Minibinder variants against a Bacteroidota nucleotidyltransferase domain protein

The target was a nucleotidyltransferase domain protein from Bacteroidota.

Target sequence: MDRKQAIKLVKRYKKEISRLIKPTAVYLYGSYSRDEARDDSDIDVAVVINGREADWLSLSSQLWRAGWRVSSLIEPVLIDETRPSPLYDTVKRDGIAI

Starting binder sequence: SSEEEIRRLAARMGPEERRLLRSALKLYYEMLAESRRRGGASLEEIVEILQLIKADLEEMGFYLVAQAVQVMINAVRRIIQ

Computed backbone of the complex, before any changes:
Amino acid sequence: MDRKQAIKLVKRYKKEISRLIKPTAVYLYGSYSRDEARDDSDIDVAVVINGREADWLSLSSQLWRAGWRVSSLIEPVLIDETRPSPLYDTVKRDGIAI
Amino acid sequence: SSEEEIRRLAARMGPEERRLLRSALKLYYEMLAESRRRGGASLEEIVEILQLIKADLEEMGFYLVAQAVQVMINAVRRIIQ
Repeated sequence: MDRKQAIKLVKRYKKEISRLIKPTAVYLYGSYSRDEARDDSDIDVAVVINGREADWLSLSSQLWRAGWRVSSLIEPVLIDETRPSPLYDTVKRDGIAI
Repeated sequence: SSEEEIRRLAARMGPEERRLLRSALKLYYEMLAESRRRGGASLEEIVEILQLIKADLEEMGFYLVAQAVQVMINAVRRIIQ
């Protein structure tokens, strides 16, 4: 699929997870953000939160399960913006805000 | 071993099933790592999460992937013992 289709799927995903959490940001990153994607590339999604009391593993599992309801290509990662993260630095630099 | 059992199941899967299996394995190993690092998540909580994942996969018709998740559940229960 092309980048426009991937963005559309990530918008659906963002809506899907809104019942679970209110992220401070959602990014499409990885190969689609670098315009290097192939038809079967994973859709890498960064879900950014502001340091929560929520059960991290339970929330992370729910984000994966929500992705499966949208597309099996979605690969979410949960990022706590209050902690240092080289991944978040890369995502902020190169990702597409959704 | 659990790993060998999952590989045998994976050999019978199509591409979409293998993607879901990869996702489930990533989450599984993440949960195991977190349970070791901080004393945070309990192994019992990991079993509960895996059971919800298995139920979702069964509802979606991905029975081979659900069976692989059952192997993960069994492996965690052996650790609890």

All structures, and all gains, losses and ties in binding, were computed rather than measured.

1. The first candidate carried R19Q in helix 2 of the binder, where Arg19 lay against target Leu73. Computed binding was about the same, and the starting design was retained. Gln19 touched target Ser72 and Leu73 and hydrogen-bonded to the Ser72 backbone, but the added contacts brought no clear benefit.

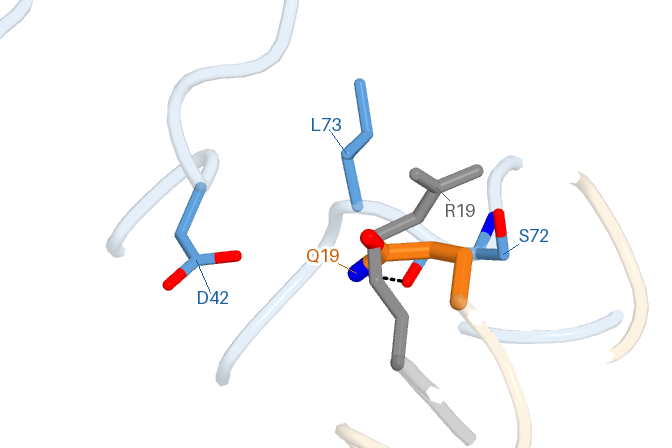
R19Q, with the old side chain in gray, the new one in orange, and target Asp42, Ser72 and Leu73 in blue. In every panel, a dashed line is a polar contact in that particular model; some don't hold up in repeat predictions, and the text doesn't count them.

2. The swap I49V shortened Ile49, a helix 3 residue in contact with target Leu57. The candidate was inferior to the starting design by the score and was dropped. Val49 no longer reached Leu57 and only grazed target Ser61, suggesting that the missing carbon had supplied useful hydrophobic contact.

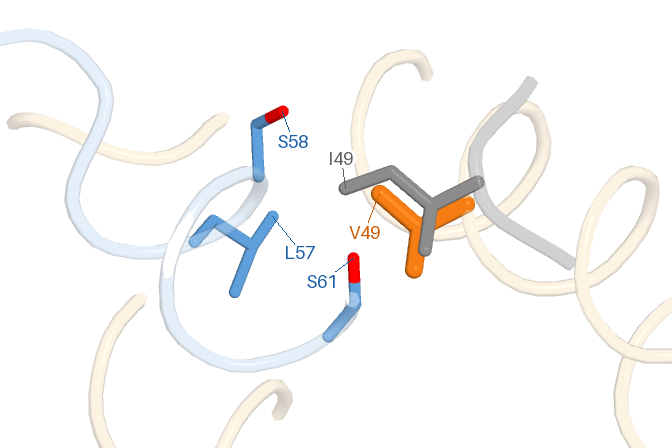
I49V beside target Leu57, Ser58 and Ser61.

3. In helix 3, E45Q replaced a glutamate that sat near the likewise negative Asp55 of the target. Computed binding went up, making this the best design so far. Gln45 hydrogen-bonded to Asp55 and rested against target Leu57. The neutral amide probably relieved repulsion while offering the aspartate a hydrogen-bond donor.

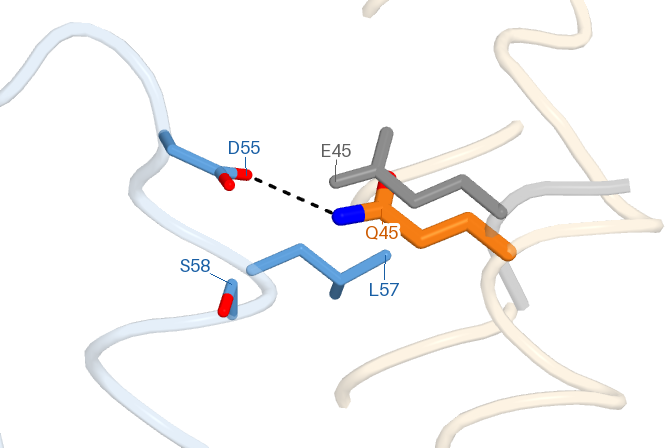
E45Q with target Asp55, Leu57 and Ser58.

4. L25I altered a helix 2 residue with no consistent target contact. The candidate was level with the best design so far by the score and was not kept. Ile25 also made no steady contact, as might be expected of a conservative swap outside the interface.

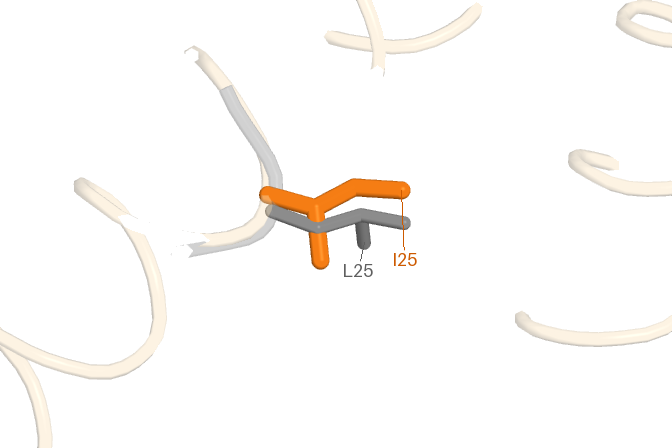
L25I, with no target residue near enough to be drawn.

5. R19M put methionine in place of the binder arginine next to target Leu73. This candidate was superior by the score, and the swap was carried forward with E45Q. Met19 touched the same leucine, so the contacts did not explain the gain. A hydrophobic side chain may have suited this spot better than either arginine or glutamine.

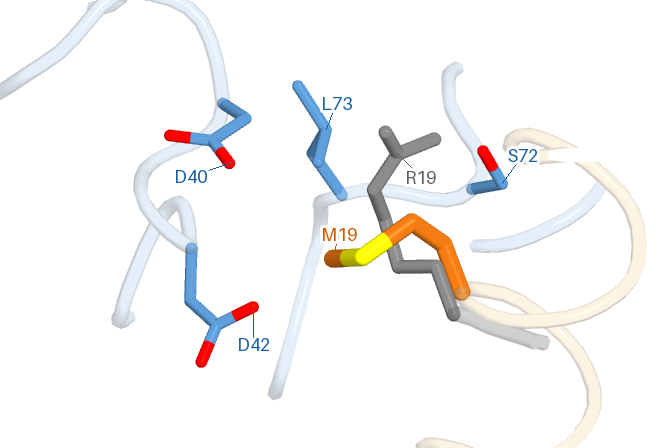
R19M near target Asp40, Asp42, Ser72 and Leu73.

6. L52H changed binder Leu52, which only brushed target Arg65 from helix 3. Computed binding hardly moved, and leucine stayed. His52 made equally marginal contact with Arg65, which may be why the change in chemistry mattered little.

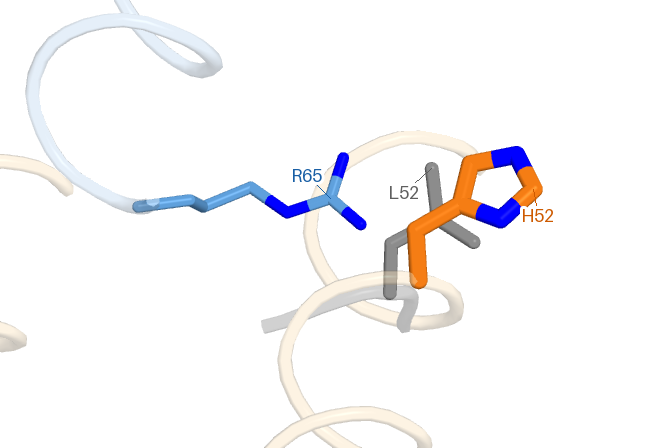
L52H next to target Arg65.

7. S23K introduced a long, positive side chain in helix 2, where Ser23 lay against target Trp68. Computed binding went down, and the swap was discarded. Lys23 formed salt bridges with target Asp42 and Glu75, touched Trp64, Ser72 and Leu73, and hydrogen-bonded to the Leu73 backbone. These contacts may not have repaid the loss of the Trp68 contact and the cost of partly burying a large charged group.

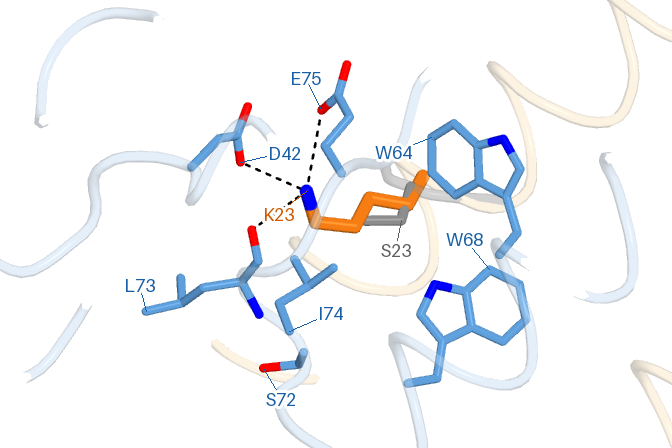
S23K among target Asp42, Trp64, Trp68, Ser72, Leu73 and Glu75.

8. Q45E restored glutamate where binder Gln45 hydrogen-bonded to target Asp55 and touched target Leu57. The candidate was far inferior by the score, so glutamine remained. Glu45 lost the hydrogen bond and scarcely reached target Leu57 and Ser58, supporting the inference that a negative charge was unwelcome near Asp55.

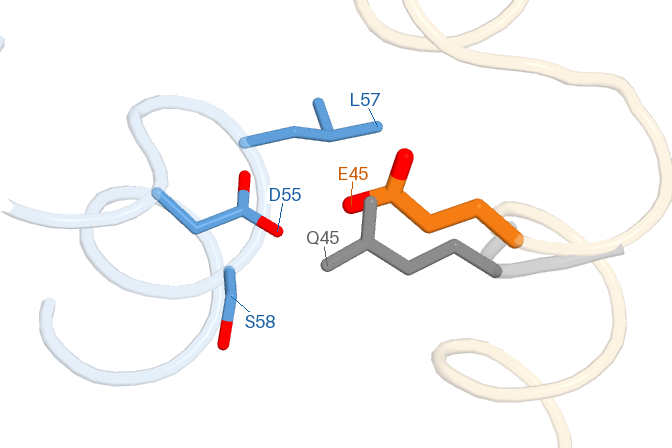
Q45E with target Asp55, Leu57 and Ser58.

9. I53L exchanged Ile53 of helix 3, which sat against target Arg65 and Trp68, for its isomer. Computed binding fell sharply, and isoleucine was retained. Leu53 touched the same two residues, and binder Leu57 gained contact with Trp68, so the contacts did not account for the loss. The position of the side-chain branch may have been important for a close fit.

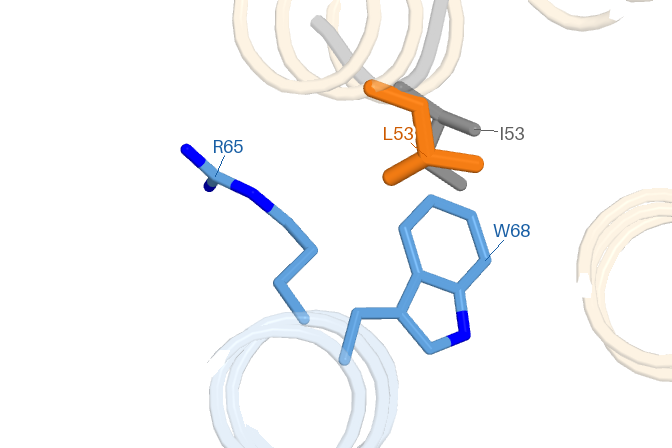
I53L beside target Arg65 and Trp68.

10. L57F placed an aromatic ring in helix 3 at the binder's own Leu57, which had no steady target contact in the best design so far. Computed binding rose, and the swap joined E45Q and R19M. Phe57 reached target Trp68, and contact between the rings was a likely source of the gain. Binder Ser23 also picked up a hydrogen bond to the backbone of target Ser72.

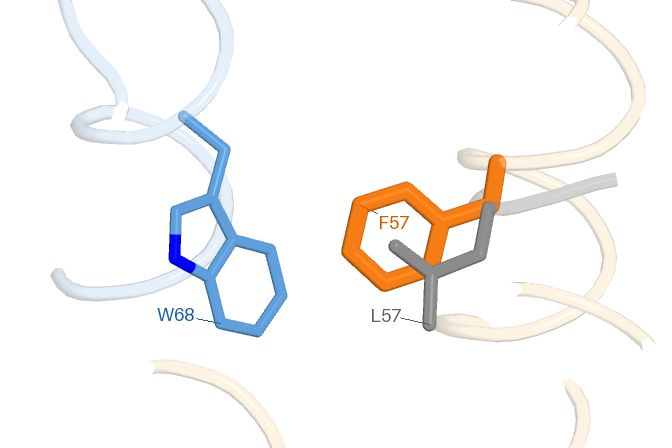
L57F next to target Trp68.

11. D56T removed the charge of Asp56, a helix 3 residue that formed salt bridges with target Arg65 and Arg69. The score placed this candidate as inferior, and it was set aside. Thr56 still touched Arg65 but could form neither bridge, which suggested that the arginine pair favored a negative partner here.

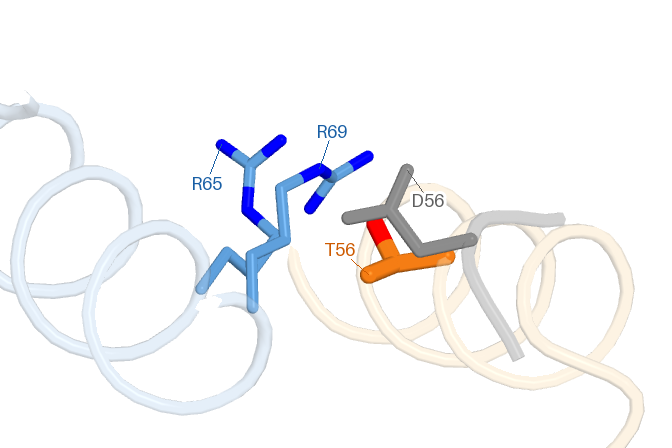
D56T with target Arg65 and Arg69.

12. In helix 2, L20K replaced a leucine resting on target Trp68 and Ser72. Computed binding was essentially unchanged, and the swap was not adopted. Lys20 gave up the Trp68 contact and hydrogen-bonded to Ser72. That bond, together with new interactions of binder Ser23 and Leu27 with Trp68, may have offset the loss.

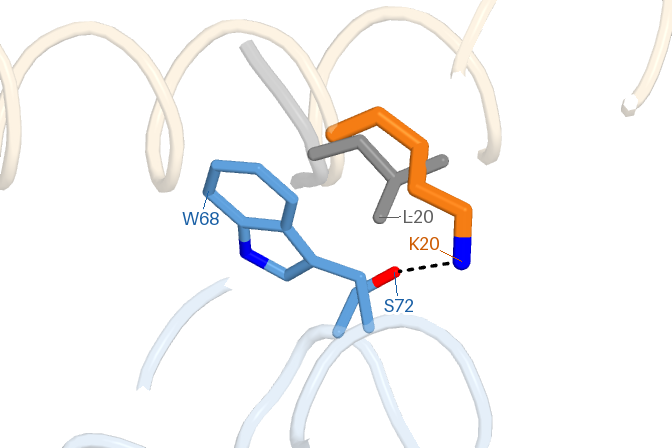
L20K near target Trp68 and Ser72.

13. I49W enlarged binder Ile49, which by then contacted target Leu57 and Ser61. By the score the candidate was far inferior, and it was dropped. Trp49 lay against target Leu57 and Ser58, while binder Gln45 lost its hydrogen bond to target Asp55 and binder Ala41 lost contact with target Leu57. Since valine had also lowered computed binding, the site seemed to need a side chain of about isoleucine's size.

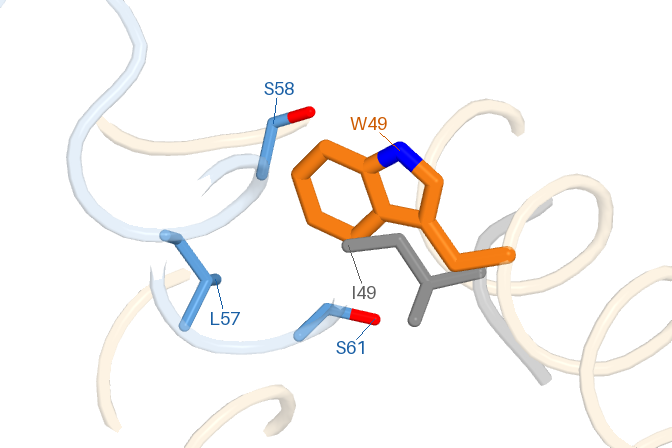
I49W beside target Leu57, Ser58 and Ser61.

14. M60E put an acid in helix 3 at Met60, which only grazed target Trp68. The candidate roughly tied with the best design so far by the score and was not kept. Glu60 had no consistent target contact, suggesting a peripheral position.

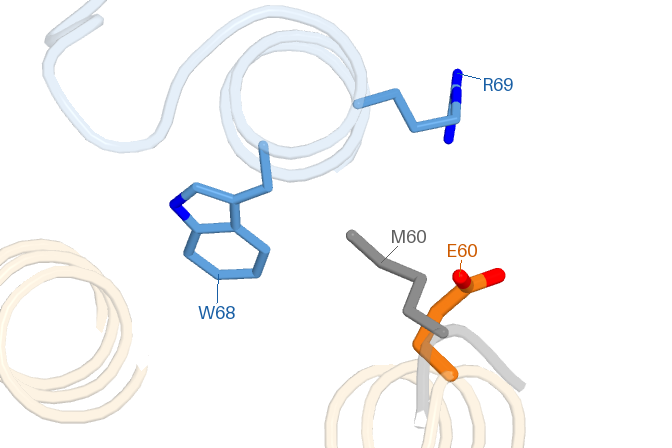
M60E with target Trp68 and Arg69.

15. S23E replaced binder Ser23, which at this stage touched target Trp64 and Trp68 and hydrogen-bonded to the Ser72 backbone. Computed binding went down steeply, and serine stayed. Glu23 still touched both tryptophans but lost the hydrogen bond and came near target Asp42 and Glu75, which probably repelled it. Taken with S23K, this pointed to a preference for a small, uncharged residue.

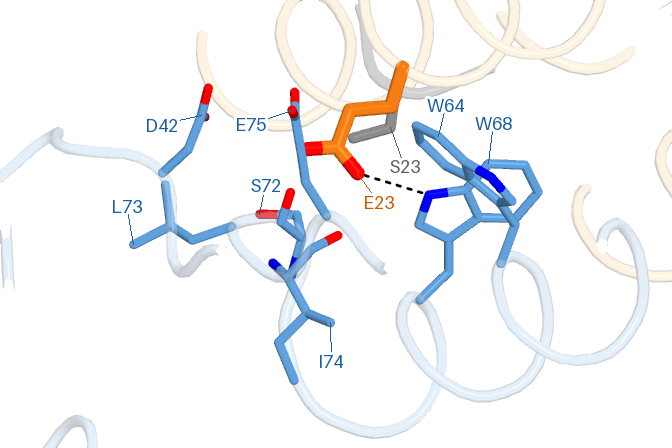
S23E among target Asp42, Trp64, Trp68, Ser72 and Glu75.

16. Q45K introduced a positive charge where binder Gln45 hydrogen-bonded to target Asp55. Computed binding held about steady, so glutamine was retained. Lys45 formed a salt bridge with Asp55 and a hydrogen bond to target Ser58. Avoiding a negative charge here appeared to matter more than supplying a positive one.

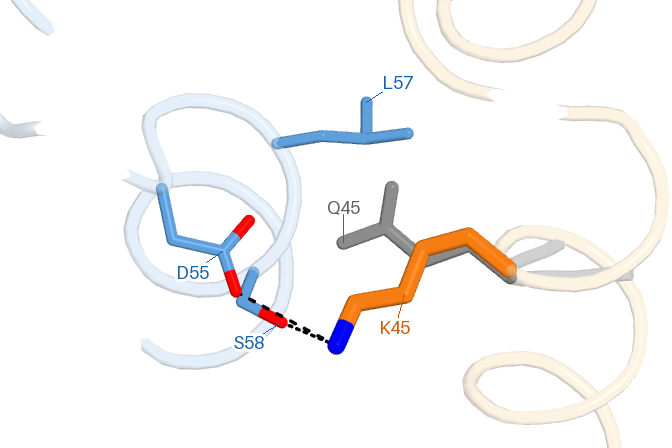
Q45K with target Asp55, Leu57 and Ser58.

17. L52E placed an acid at binder Leu52, which now lay against target Arg65. The candidate was neither superior nor inferior by the score and was not carried forward. Glu52 made a salt bridge with Arg65, perhaps adding little because binder Asp56 already paired with that arginine.

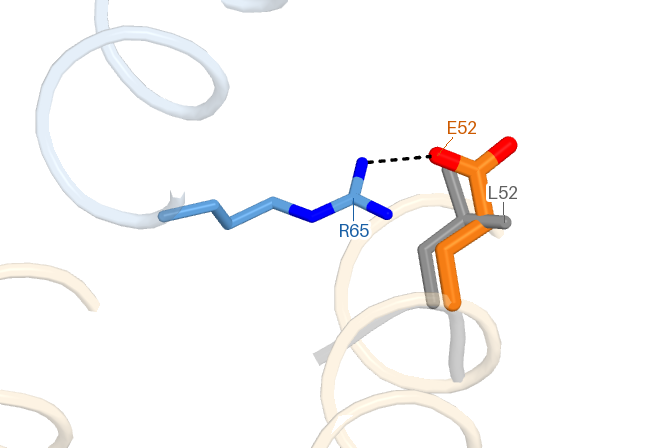
L52E next to target Arg65.

18. In helix 2, L27F enlarged a leucine that contacted target Ser61 and Trp64. The candidate was superior by the score and became the best design so far. Phe27 kept both contacts and added target Ser60 and Trp68, while binder Ser23 traded its hydrogen bond to the target Ser72 backbone for one to Trp68. The broader ring probably covered the tryptophan-rich surface more fully.

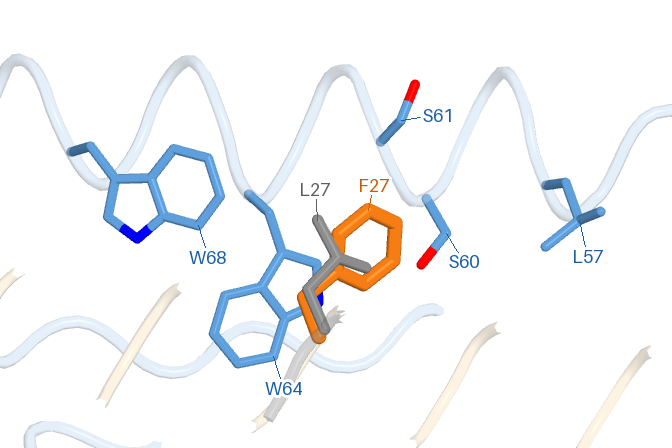
L27F among target Leu57, Ser60, Ser61, Trp64 and Trp68.

19. M60D substituted a short acid for binder Met60, which made only glancing contact with target Trp68 and Arg69. Computed binding showed no clear change, and methionine remained. Like glutamate before it, Asp60 found no steady partner on the target.

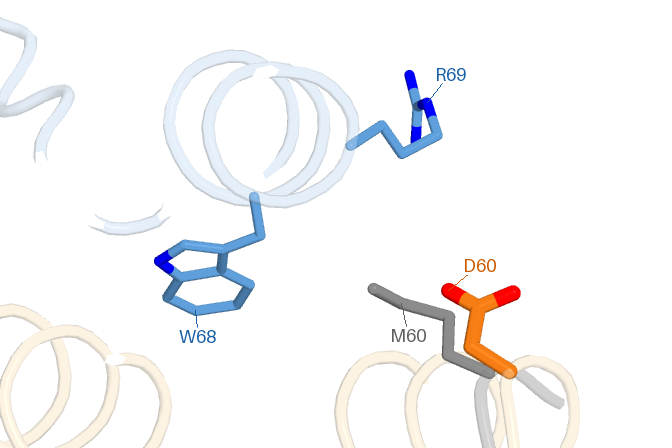
M60D with target Trp68 and Arg69.

The best design overall was candidate 18, which combined R19M, L27F, E45Q and L57F. It was far superior to the starting design by the score, and its interface was predicted with confidence.

Final binder sequence: SSEEEIRRLAARMGPEERMLLRSALKFYYEMLAESRRRGGASLEQIVEILQLIKADFEEMGFYLVAQAVQVMINAVRRIIQ

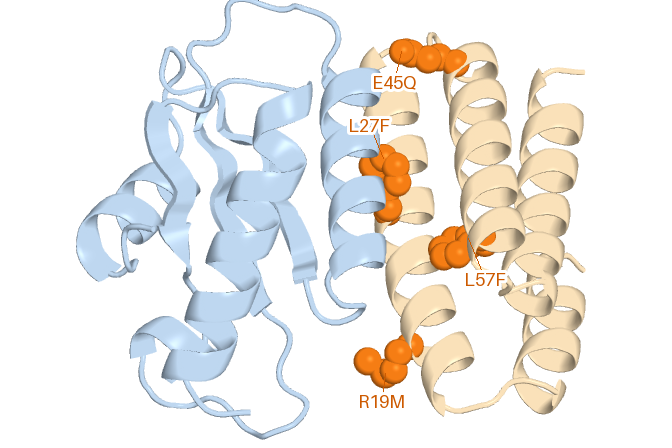
The final complex, with the target in pale blue, the binder in pale orange and the side chains changed by R19M, L27F, E45Q and L57F as orange spheres.

The predictions favored a binder whose helices 2 and 3 covered target Leu57, Trp64 and Trp68 with closely fitting hydrophobic side chains. Phenylalanine was preferred to leucine at binder positions 27 and 57, where it reached the tryptophan surface. Isoleucine was preferred to valine or tryptophan at 49 and to leucine at 53, and position 23 did best with a small, neutral serine. Methionine was favored at 19, although it made no steady contact in the final model.

Around this core, the predictions favored an acid at binder position 56, facing target Arg65 and Arg69, and a hydrogen-bond donor such as glutamine or lysine at 45, facing target Asp55. Binder Arg22, Lys26 and Glu59 also formed salt bridges but were never varied, while positions 20, 25, 52 and 60 tolerated the swaps tried. The changes to avoid, by these estimates, were an acid at 45, a long charged residue at 23, loss of the charge at 56, and altered size or branching at 49 and 53.